# Nanobody mutations against SKA complex subunit 1

The target, SKA complex subunit 1: MPFITSDEFNGIPAYMKSRLTYCQINDVIKEINKAVLSKYKILHQPKKSTMSSATRNLYHRFIDEETKDTKGHYFIVEADIKEFTALKIDKRFHVMLNILRHCRRLSEVRGGGLTRYVIT

The starting nanobody, numbered sequentially rather than by an antibody scheme: EVQLVESGGGLVQPGGSLRLSCAASGGTSSTDIMGWFRQAPGKEREFVAAIFVHTQTTAYADSVKGRFTISADNSKNTAYLQMNSLKPEDTAVYYCAKFRGPLGADWGQGTLVTVSS

Predicted complex (target, then binder):
């Protein structure tokens, strides 16, 4: 996920930014990118013989979460943010996700009781 | 279609260094992730390093932390793997990858690195 540019940040309506700074939004992008890389590390490791039970459970969860609407795209769910980042899932986090959606950095795909944040 | 061209492999003594390069062509996406994997004879392919090209965010396997450095040149669509303090256990075919999502990747043909006295 690319960083938000200064022009993009200045184009975000003030009511949407909720006093968040340019740096705070881009720090969230850094954390999302870390989560994505952590998922790829697990998905592309050798299977079975080298995985702990916890890692194997994550691997199977990642496989089961893929849908036709997410195929060929990077995506994360809230469980990934909890697993791989220090970010708190609170009101401020959801404000930041809304900004990222406005800037077309991600989209939401809902299905099977799960919201997937597809990186665009 | 993405095409990946790897270079820089060879024979090196223990403690030596090599720099691998991987030039990508054809691909698109502002979310490109490039990485290196390796496969030693008789072993499964294992993760070495990955980089989110646009933000320079990196991840490493524990076995190479502090010895290997991944980097990327956005203007050349090229990823590099600087390998220092090489050990015989680093002997493998090294594959470049460009990821297309959680389950998809394009792979290079591999370049052989042999670490031997």
């Amino acid at each position: 996920m690319p960083f938000i540019t200064s022009d993009e940040f200045n184009g975000i309506p003030a009511y949407m930014k909720s006093r968040l700074t340019y740096c705070q939004i881009n720090d969230v992008i850094k954390e999302i990118n870390k989560a994505v890389l952590s998922k790829y590390k697990i998905l592309h490791q050798p299977k079975k013989s080298t995985m702990s039970s916890a890692t194997r459970n994550l691997y199977h969860r990642f496989i089961d979460e893929e849908t036709k609407d997410t195929k060929g795209h990077y995506f994360i769910v809230e469980a990934d943010i909890k697993e791989f980042t220090a970010l708190k899932i609170d009101k401020r986090f959801h404000v930041m996700l809304n900004i990222l959606r406005h800037c077309r950095r991600l989209s939401e795909v809902r299905g099977g009781g799960l919201t997937r944040y597809v990186i665009t | 279609e993405v095409q990946l061209v790897e270079s820089g492999g060879g024979l090196v003594q223990p403690g030596g260094s090599l720099r691998l390069s991987c030039a990508a062509s054809g691909g698109t996406s502002s979310t490109d992730i490039m990485g290196w994997f390796r496969q030693a004879p008789g072993k499964e392919r294992e993760f070495v390093a990955a980089i989110f090209v646009h933000t320079q965010t990196t991840a490493y396997a524990d076995s190479v932390k502090g010895r290997f450095t991944i980097s990327a040149d956005n203007s050349k669509n090229t990823a590099y793997l600087q390998m220092n303090s090489l050990k015989p256990e680093d002997t493998a075919v090294y594959y470049c990858a460009k990821f297309r999502g959680p389950l998809g990747a394009d792979w290079g043909q591999g370049t052989l690195v042999t670490v031997s006295s």

Nothing was measured; all structures and effects on binding are computed predictions.

1. The first candidate was I33D+I51Y. The binder's I33, in CDR1, packed against target L37, Y40 and Y74, while I51 in CDR2 only grazed L37. The predicted outcome was a loss of affinity, and no reliable pose emerged. Burying a carboxylate against leucine and tyrosines was probably costly, though the bulkier Y51 may have contributed.

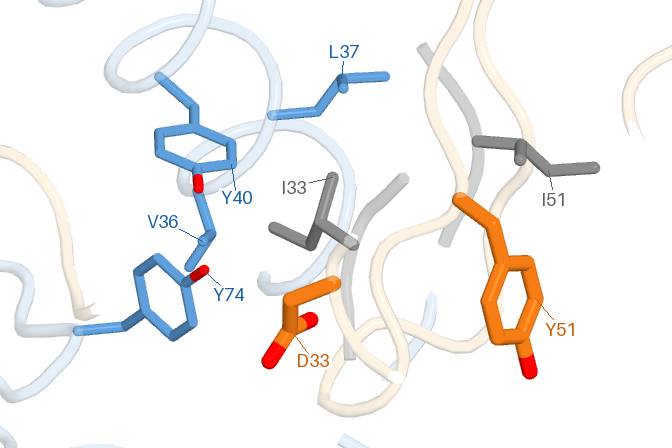
I33D+I51Y near target L37, Y40 and Y74, with old side chains gray, new ones orange and target residues blue. Only one of the repeated predictions is pictured each time, with dashes for its possible hydrogen bonds; some don't hold up in repeat predictions, and the text doesn't count them.

2. I33N+R100H changed the same isoleucine, along with a CDR3 arginine that brushed target G72, H73 and Y74. The pair was expected to weaken the complex, and the pose was again uncertain. Even a neutral polar group may suit this hydrophobic patch poorly, although R100H was not tested separately.

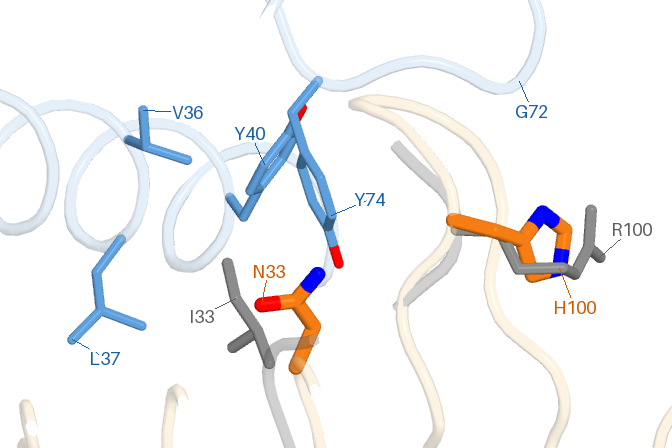
I33N+R100H near target L37, Y40, G72 and Y74.

3. A105Y replaced a CDR3 alanine that had no consistent contact with the target. For this variant, the predicted strength of binding shrank. The model could not place it confidently, so the contacts offered no explanation.

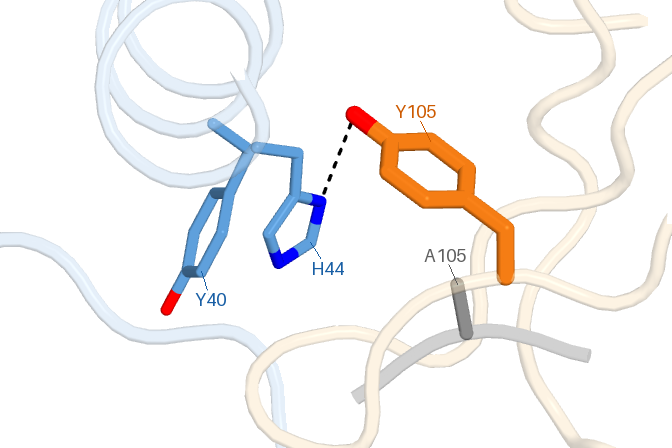
A105Y near target Y40 and H44.

4. In T31N+F99T, the CDR1 threonine had rested on target Y74 and I119. The CDR3 phenylalanine had packed against Y40, H44 and Y74, its backbone hydrogen-bonding to Y74. The prediction was a gain of affinity, making this the running best. N31 stayed on I119, while T99 kept Y40 and formed a side-chain hydrogen bond to Y74. The binder's P102 also settled onto Y74, and its E44 lost a bond to the target's K47 backbone. Either mutation could have driven the gain.

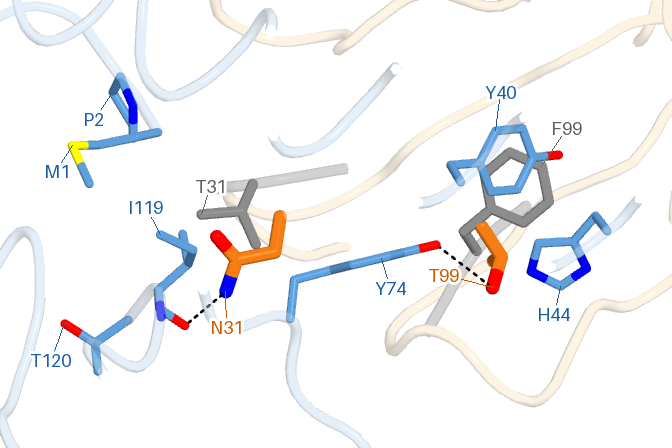
T31N+F99T among target Y40, H44, Y74 and I119.

5. A50G+G104K removed a CDR2 methyl group that lay against target Y40, and put lysine at a CDR3 position with no steady contact. This was expected to weaken the complex, and no convincing pose was found. Lost packing or the loss of glycine's backbone freedom could each have been responsible.

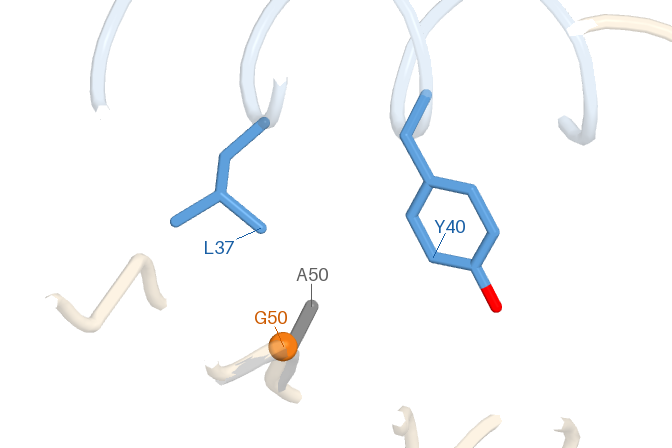
A50G beside target L37 and Y40.

6. G35R changed a glycine at the end of CDR1 that made no lasting contact with the target. The computed strength of binding shrank sharply, with no dependable pose. A long, charged side chain may simply have had no room there.

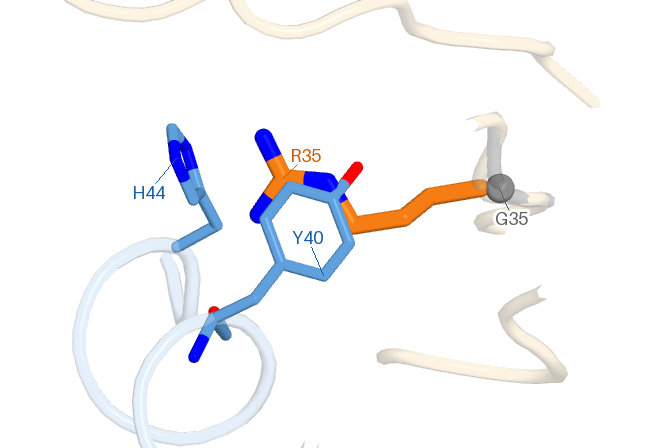
G35R near target Y40 and H44, with the variant laid onto the earlier design's pose.

7. S30R replaced a CDR1 serine that only skimmed target P2. The predicted outcome was a gain of affinity, and the candidate became the running best. The arginine packed on P2 and hydrogen-bonded to the backbones of target R104 and T120. Its reach and hydrogen-bond donors apparently outweighed any repulsion from the target's nearby R105.

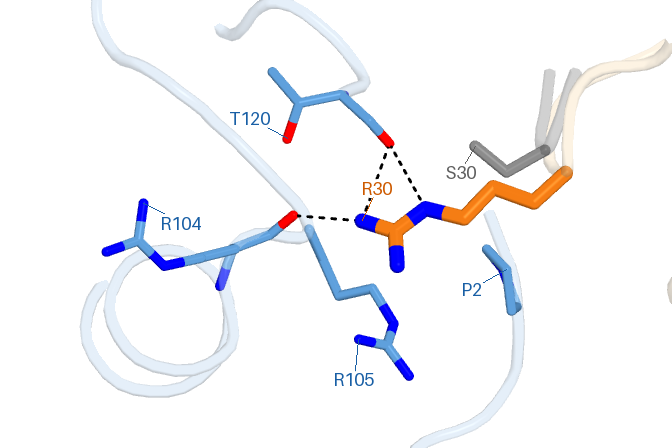
S30R among target P2, R104, R105 and T120.

8. Next came T57D+P102T. In CDR2, T57 had packed on target N33 and L37; in CDR3, P102 had lain against L43 and Y74, with a backbone hydrogen bond to H44. The pair was expected to strengthen the complex and was carried forward. D57 formed a salt bridge with target K30 and a hydrogen bond to N33. T102 kept L43 and bonded backbone to backbone with H73, while the binder's T99 gained a backbone bond to Y74. Both mutations plausibly helped, one by pairing charges and the other by supplying the backbone NH that proline lacks.

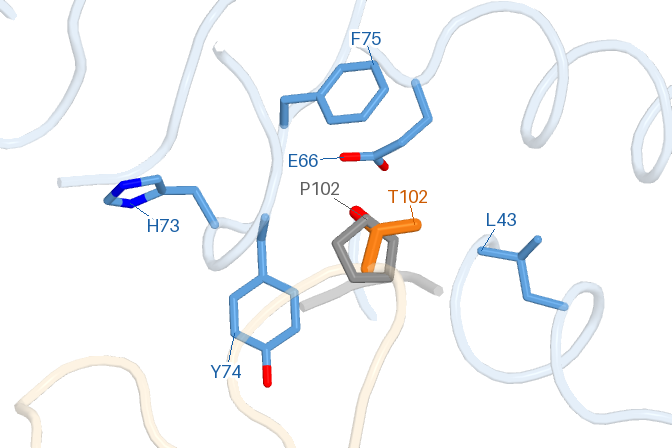
P102T near target L43, H73 and Y74.

9. I33L+G101D changed the isoleucine on target L37, Y40 and Y74, and a CDR3 glycine that lightly touched G72, H73 and Y74. The predicted strength of binding persisted about unchanged, so the running best stood. Leucine kept the same partners, suggesting that a similarly sized aliphatic group could serve. D101 packed on G72 and H73 and bonded to the G72 backbone, and the binder's T55 bonded to target N33, without net benefit.

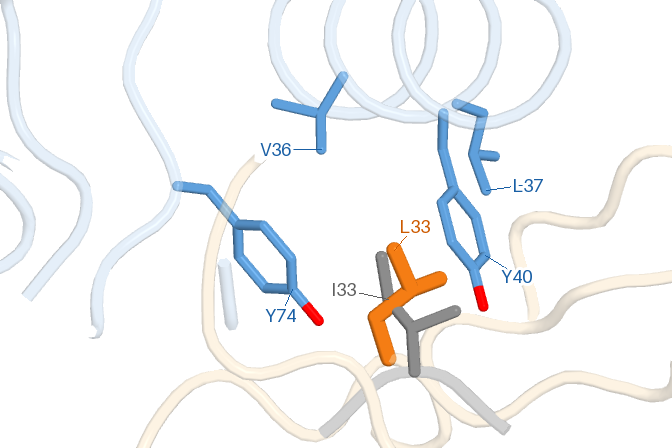
I33L against target L37, Y40 and Y74.

10. Before N31H+T58W, the binder's N31 was hydrogen-bonding to the backbones of target M1 and T120, and T58 in CDR2 just reached L37. The prediction was a large loss of affinity. Histidine packed on Y74, I119 and T120 and kept the T120 bond, but not the one to M1. W58 added no real contact. The binder also lost the D57 salt bridge, T55's packing on target F3 and Y60's backbone bond to target K41, suggesting that CDR2 had been unsettled.

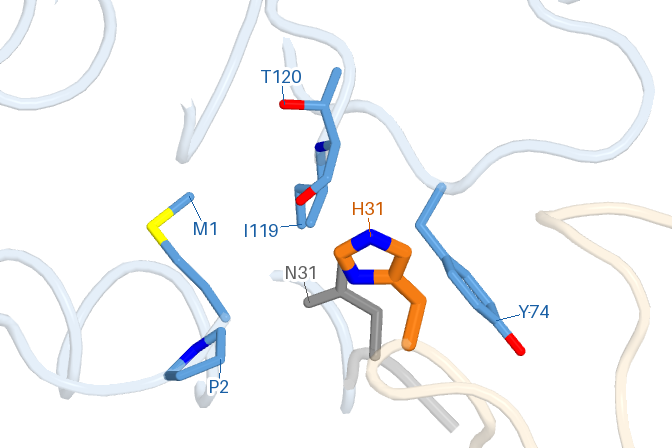
N31H among target M1, Y74, I119 and T120.

11. F52N+T99R replaced a CDR2 ring lying on target N33, V36 and L37, and the threonine that packed on Y40 and bonded to Y74. This was expected to weaken the complex considerably. N52 bonded to target N33 but gave up the hydrophobic packing. R99 lay along Y40, H44 and Y74, bonding to H44 instead of Y74. The binder's D57 lost its salt bridge and hydrogen bond, and R30 its bond to target T120. The new polar contacts seemed poor compensation.

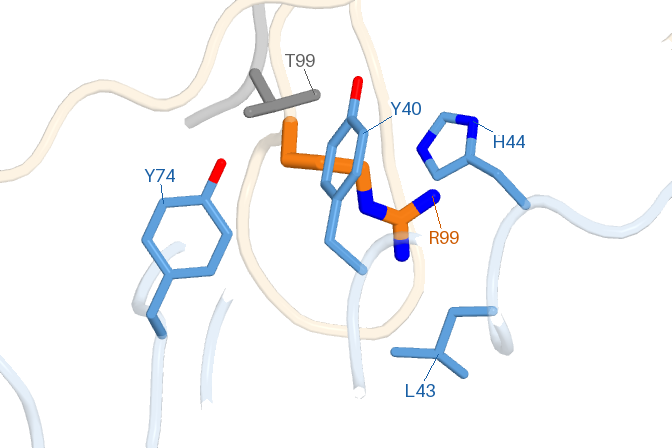
T99R among target Y40, H44 and Y74.

12. N31F+G101M put hydrophobic side chains in place of the asparagine bonded to target M1 and T120 and the glycine beside G72, H73 and Y74. The modelled strength of binding fell steeply, and the pose became unreliable. Phenylalanine could not have reproduced the amide's hydrogen bonds, and either larger residue may have crowded the site.

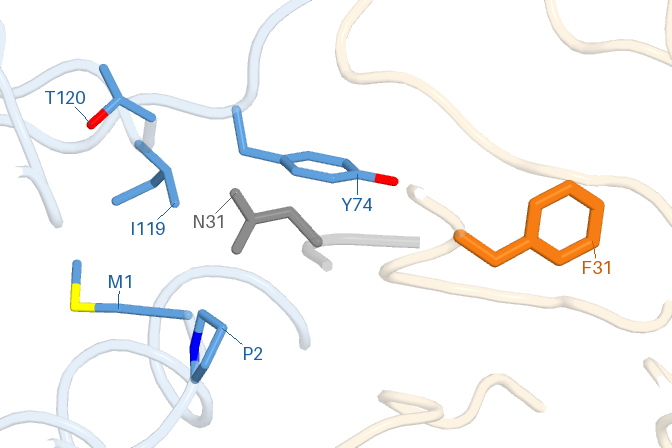
N31F near target M1, Y74 and T120, with the variant laid onto the earlier design's pose.

13. T99F+T102G restored the original residue at 99, where threonine had contacted target Y40 and Y74, and removed a side chain that packed on L43 while its backbone bonded to H73. The predicted outcome was a gain of affinity, giving a new running best. F99 again spanned Y40, H44 and Y74, keeping the backbone bond to Y74. G102 made only glancing contacts, but the binder's L103 gained packing on target L43, while its I33 and F37 came off Y40. Glycine may have let the loop seat F99 and L103 better, though neither mutation was isolated.

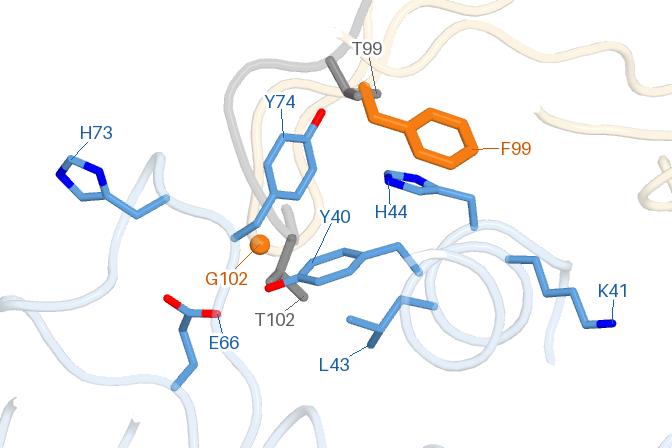
T99F+T102G among target Y40, L43, H44, H73 and Y74.

14. G102R+L103I changed that lightly touching glycine and the neighboring leucine, which packed on target L43 and I63. The pair was expected to weaken the complex greatly. R102 took over L43 and I63 and reached E66, while I103 had no stable contact. A charged arginine was probably a poor substitute for leucine on this hydrophobic patch.

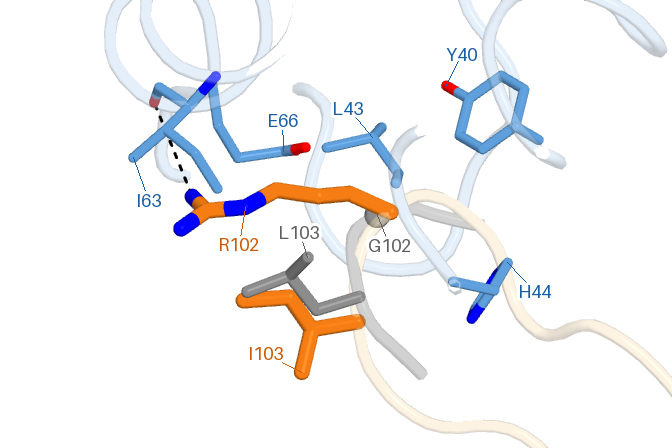
G102R+L103I near target L43, I63 and E66.

15. In N31S+G102N, the binder's N31 had bonded to target M1 and T120 and packed on Y74 and I119, while G102 had only brushed its surroundings. The predicted strength of binding shrank markedly. Serine, apparently too short, barely reached the asparagine's partners. N102 bonded to target E66, but the binder's L103 left L43 and I63 for G72. As in the previous candidate, a sizable side chain at 102 coincided with loss of the leucine's packing.

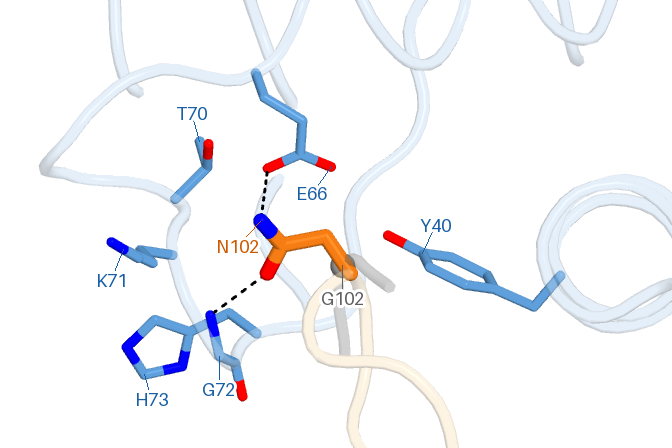
G102N near target E66, G72 and H73.

16. R30K replaced the arginine that packed on target P2 and bonded to the R104 and T120 backbones. Essentially no change in affinity was predicted, and arginine was retained. Lysine kept P2 and T120, losing both the R104 bond and the close approach to R105, while the binder's R45 gained a bond to the target's H44 backbone. These changes may have cancelled; either long, basic side chain seemed adequate.

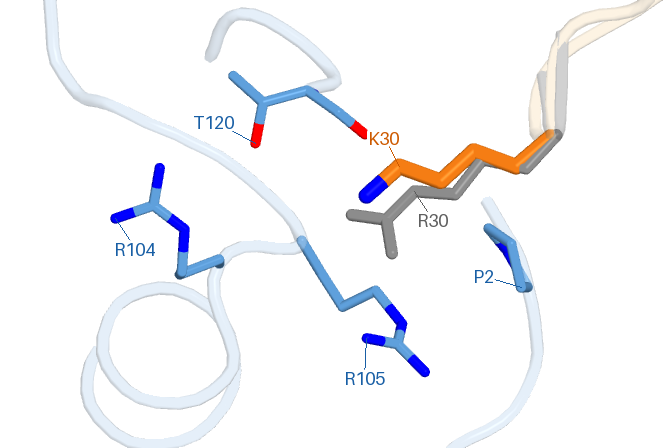
R30K among target P2, R104, R105 and T120.

17. N31T+F52L changed the asparagine bridging target M1 and T120, and the ring on target N33, V36 and L37. This was expected to weaken the complex substantially. Threonine still packed on Y74 and I119 but made neither hydrogen bond. Leucine no longer reached V36, and the binder's T55 slipped off target P2. Both mutations shed contacts, so both may have contributed.

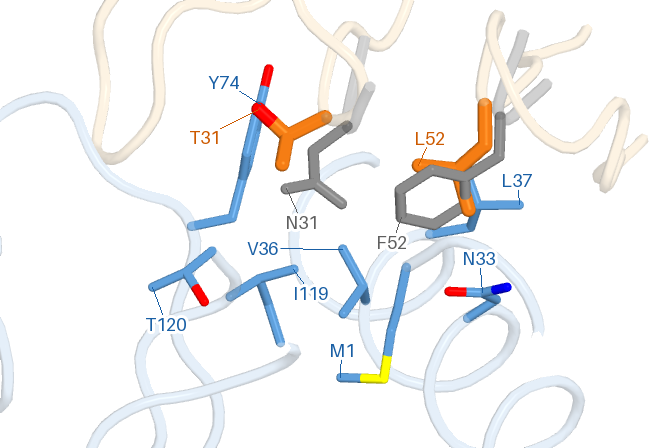
N31T+F52L near target M1, V36, L37 and T120.

18. I33Y enlarged the CDR1 residue that now packed on target L37 and Y74. For this variant, the computed strength of binding dropped sharply. Tyrosine touched the same residues, but the binder's N31, T55 and A59 lost their packing on target Y74, P2 and L37, respectively. The ring was probably too large, wedging the surfaces apart.

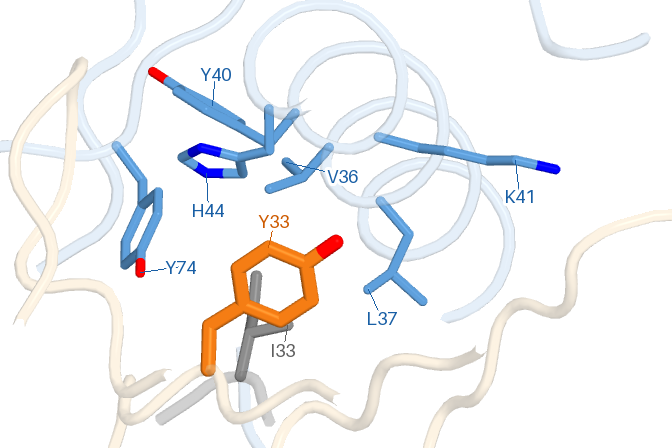
I33Y near target L37, Y40 and Y74.

19. N31T+R100L changed the asparagine bonded to target M1 and T120, and the arginine skimming G72, H73 and Y74. The predicted outcome was a large loss of affinity. Threonine again kept its packing without the hydrogen bonds, and L100 touched the target as lightly as arginine had. The missing bonds were the likelier cause, though a role for R100 in supporting the loop could not be excluded.

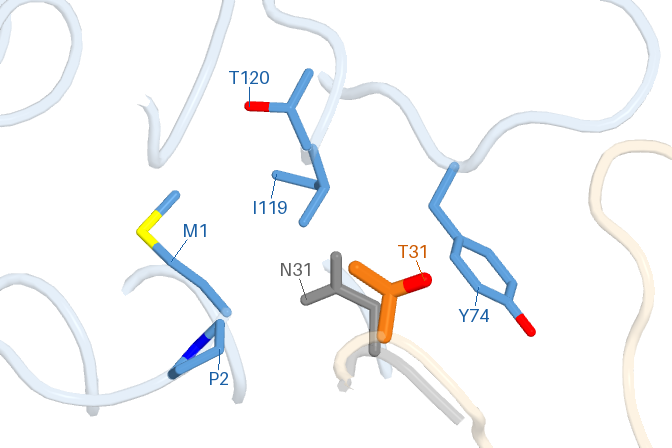
N31T near target M1, Y74, I119 and T120.

The best design overall was candidate 13, which differed from the start by S30R+T31N+T57D+P102G. It had a confidently modelled interface and was predicted to bind far better than the starting nanobody.

Its sequence: EVQLVESGGGLVQPGGSLRLSCAASGGTSRNDIMGWFRQAPGKEREFVAAIFVHTQDTAYADSVKGRFTISADNSKNTAYLQMNSLKPEDTAVYYCAKFRGGLGADWGQGTLVTVSS

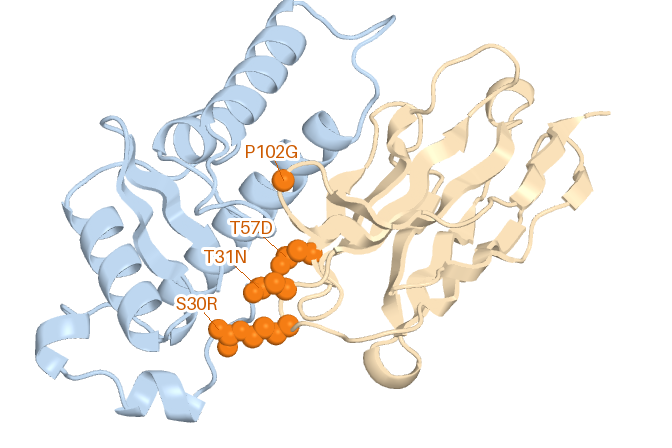
The final complex, with the target pale blue, the binder pale orange and side chains that differ from the start as orange spheres.

The predictions favored a hydrophobic center on the binder: a medium-sized aliphatic residue at 33 against target L37 and Y74, F52 over V36 and L37, and L103 on L43 and I63. F99 covered target Y40, H44 and Y74 in the best design, though threonine also served in a different loop context. The framework extended this surface, with the binder's F37 on target H44 and F47 on K41 and Q45.

Around that center, the predictions favored polar groups with the right reach. Arginine or lysine at binder position 30 and asparagine at 31 bonded to the target's backbone around T120; every candidate that replaced N31 fared much worse, though each carried a second mutation. D57 bonded to target N33, but its salt bridge to K30 did not persist in the final model. Glycine at 102 suited the loop carrying F99 and L103.

The predictions argued against an aromatic ring at binder position 33, arginine at 35 and tyrosine at 105. Less certainly, since these came in pairs, they disfavored polar residues at 33, smaller ones at 52, and side chains at 102 that gained contacts at the expense of L103.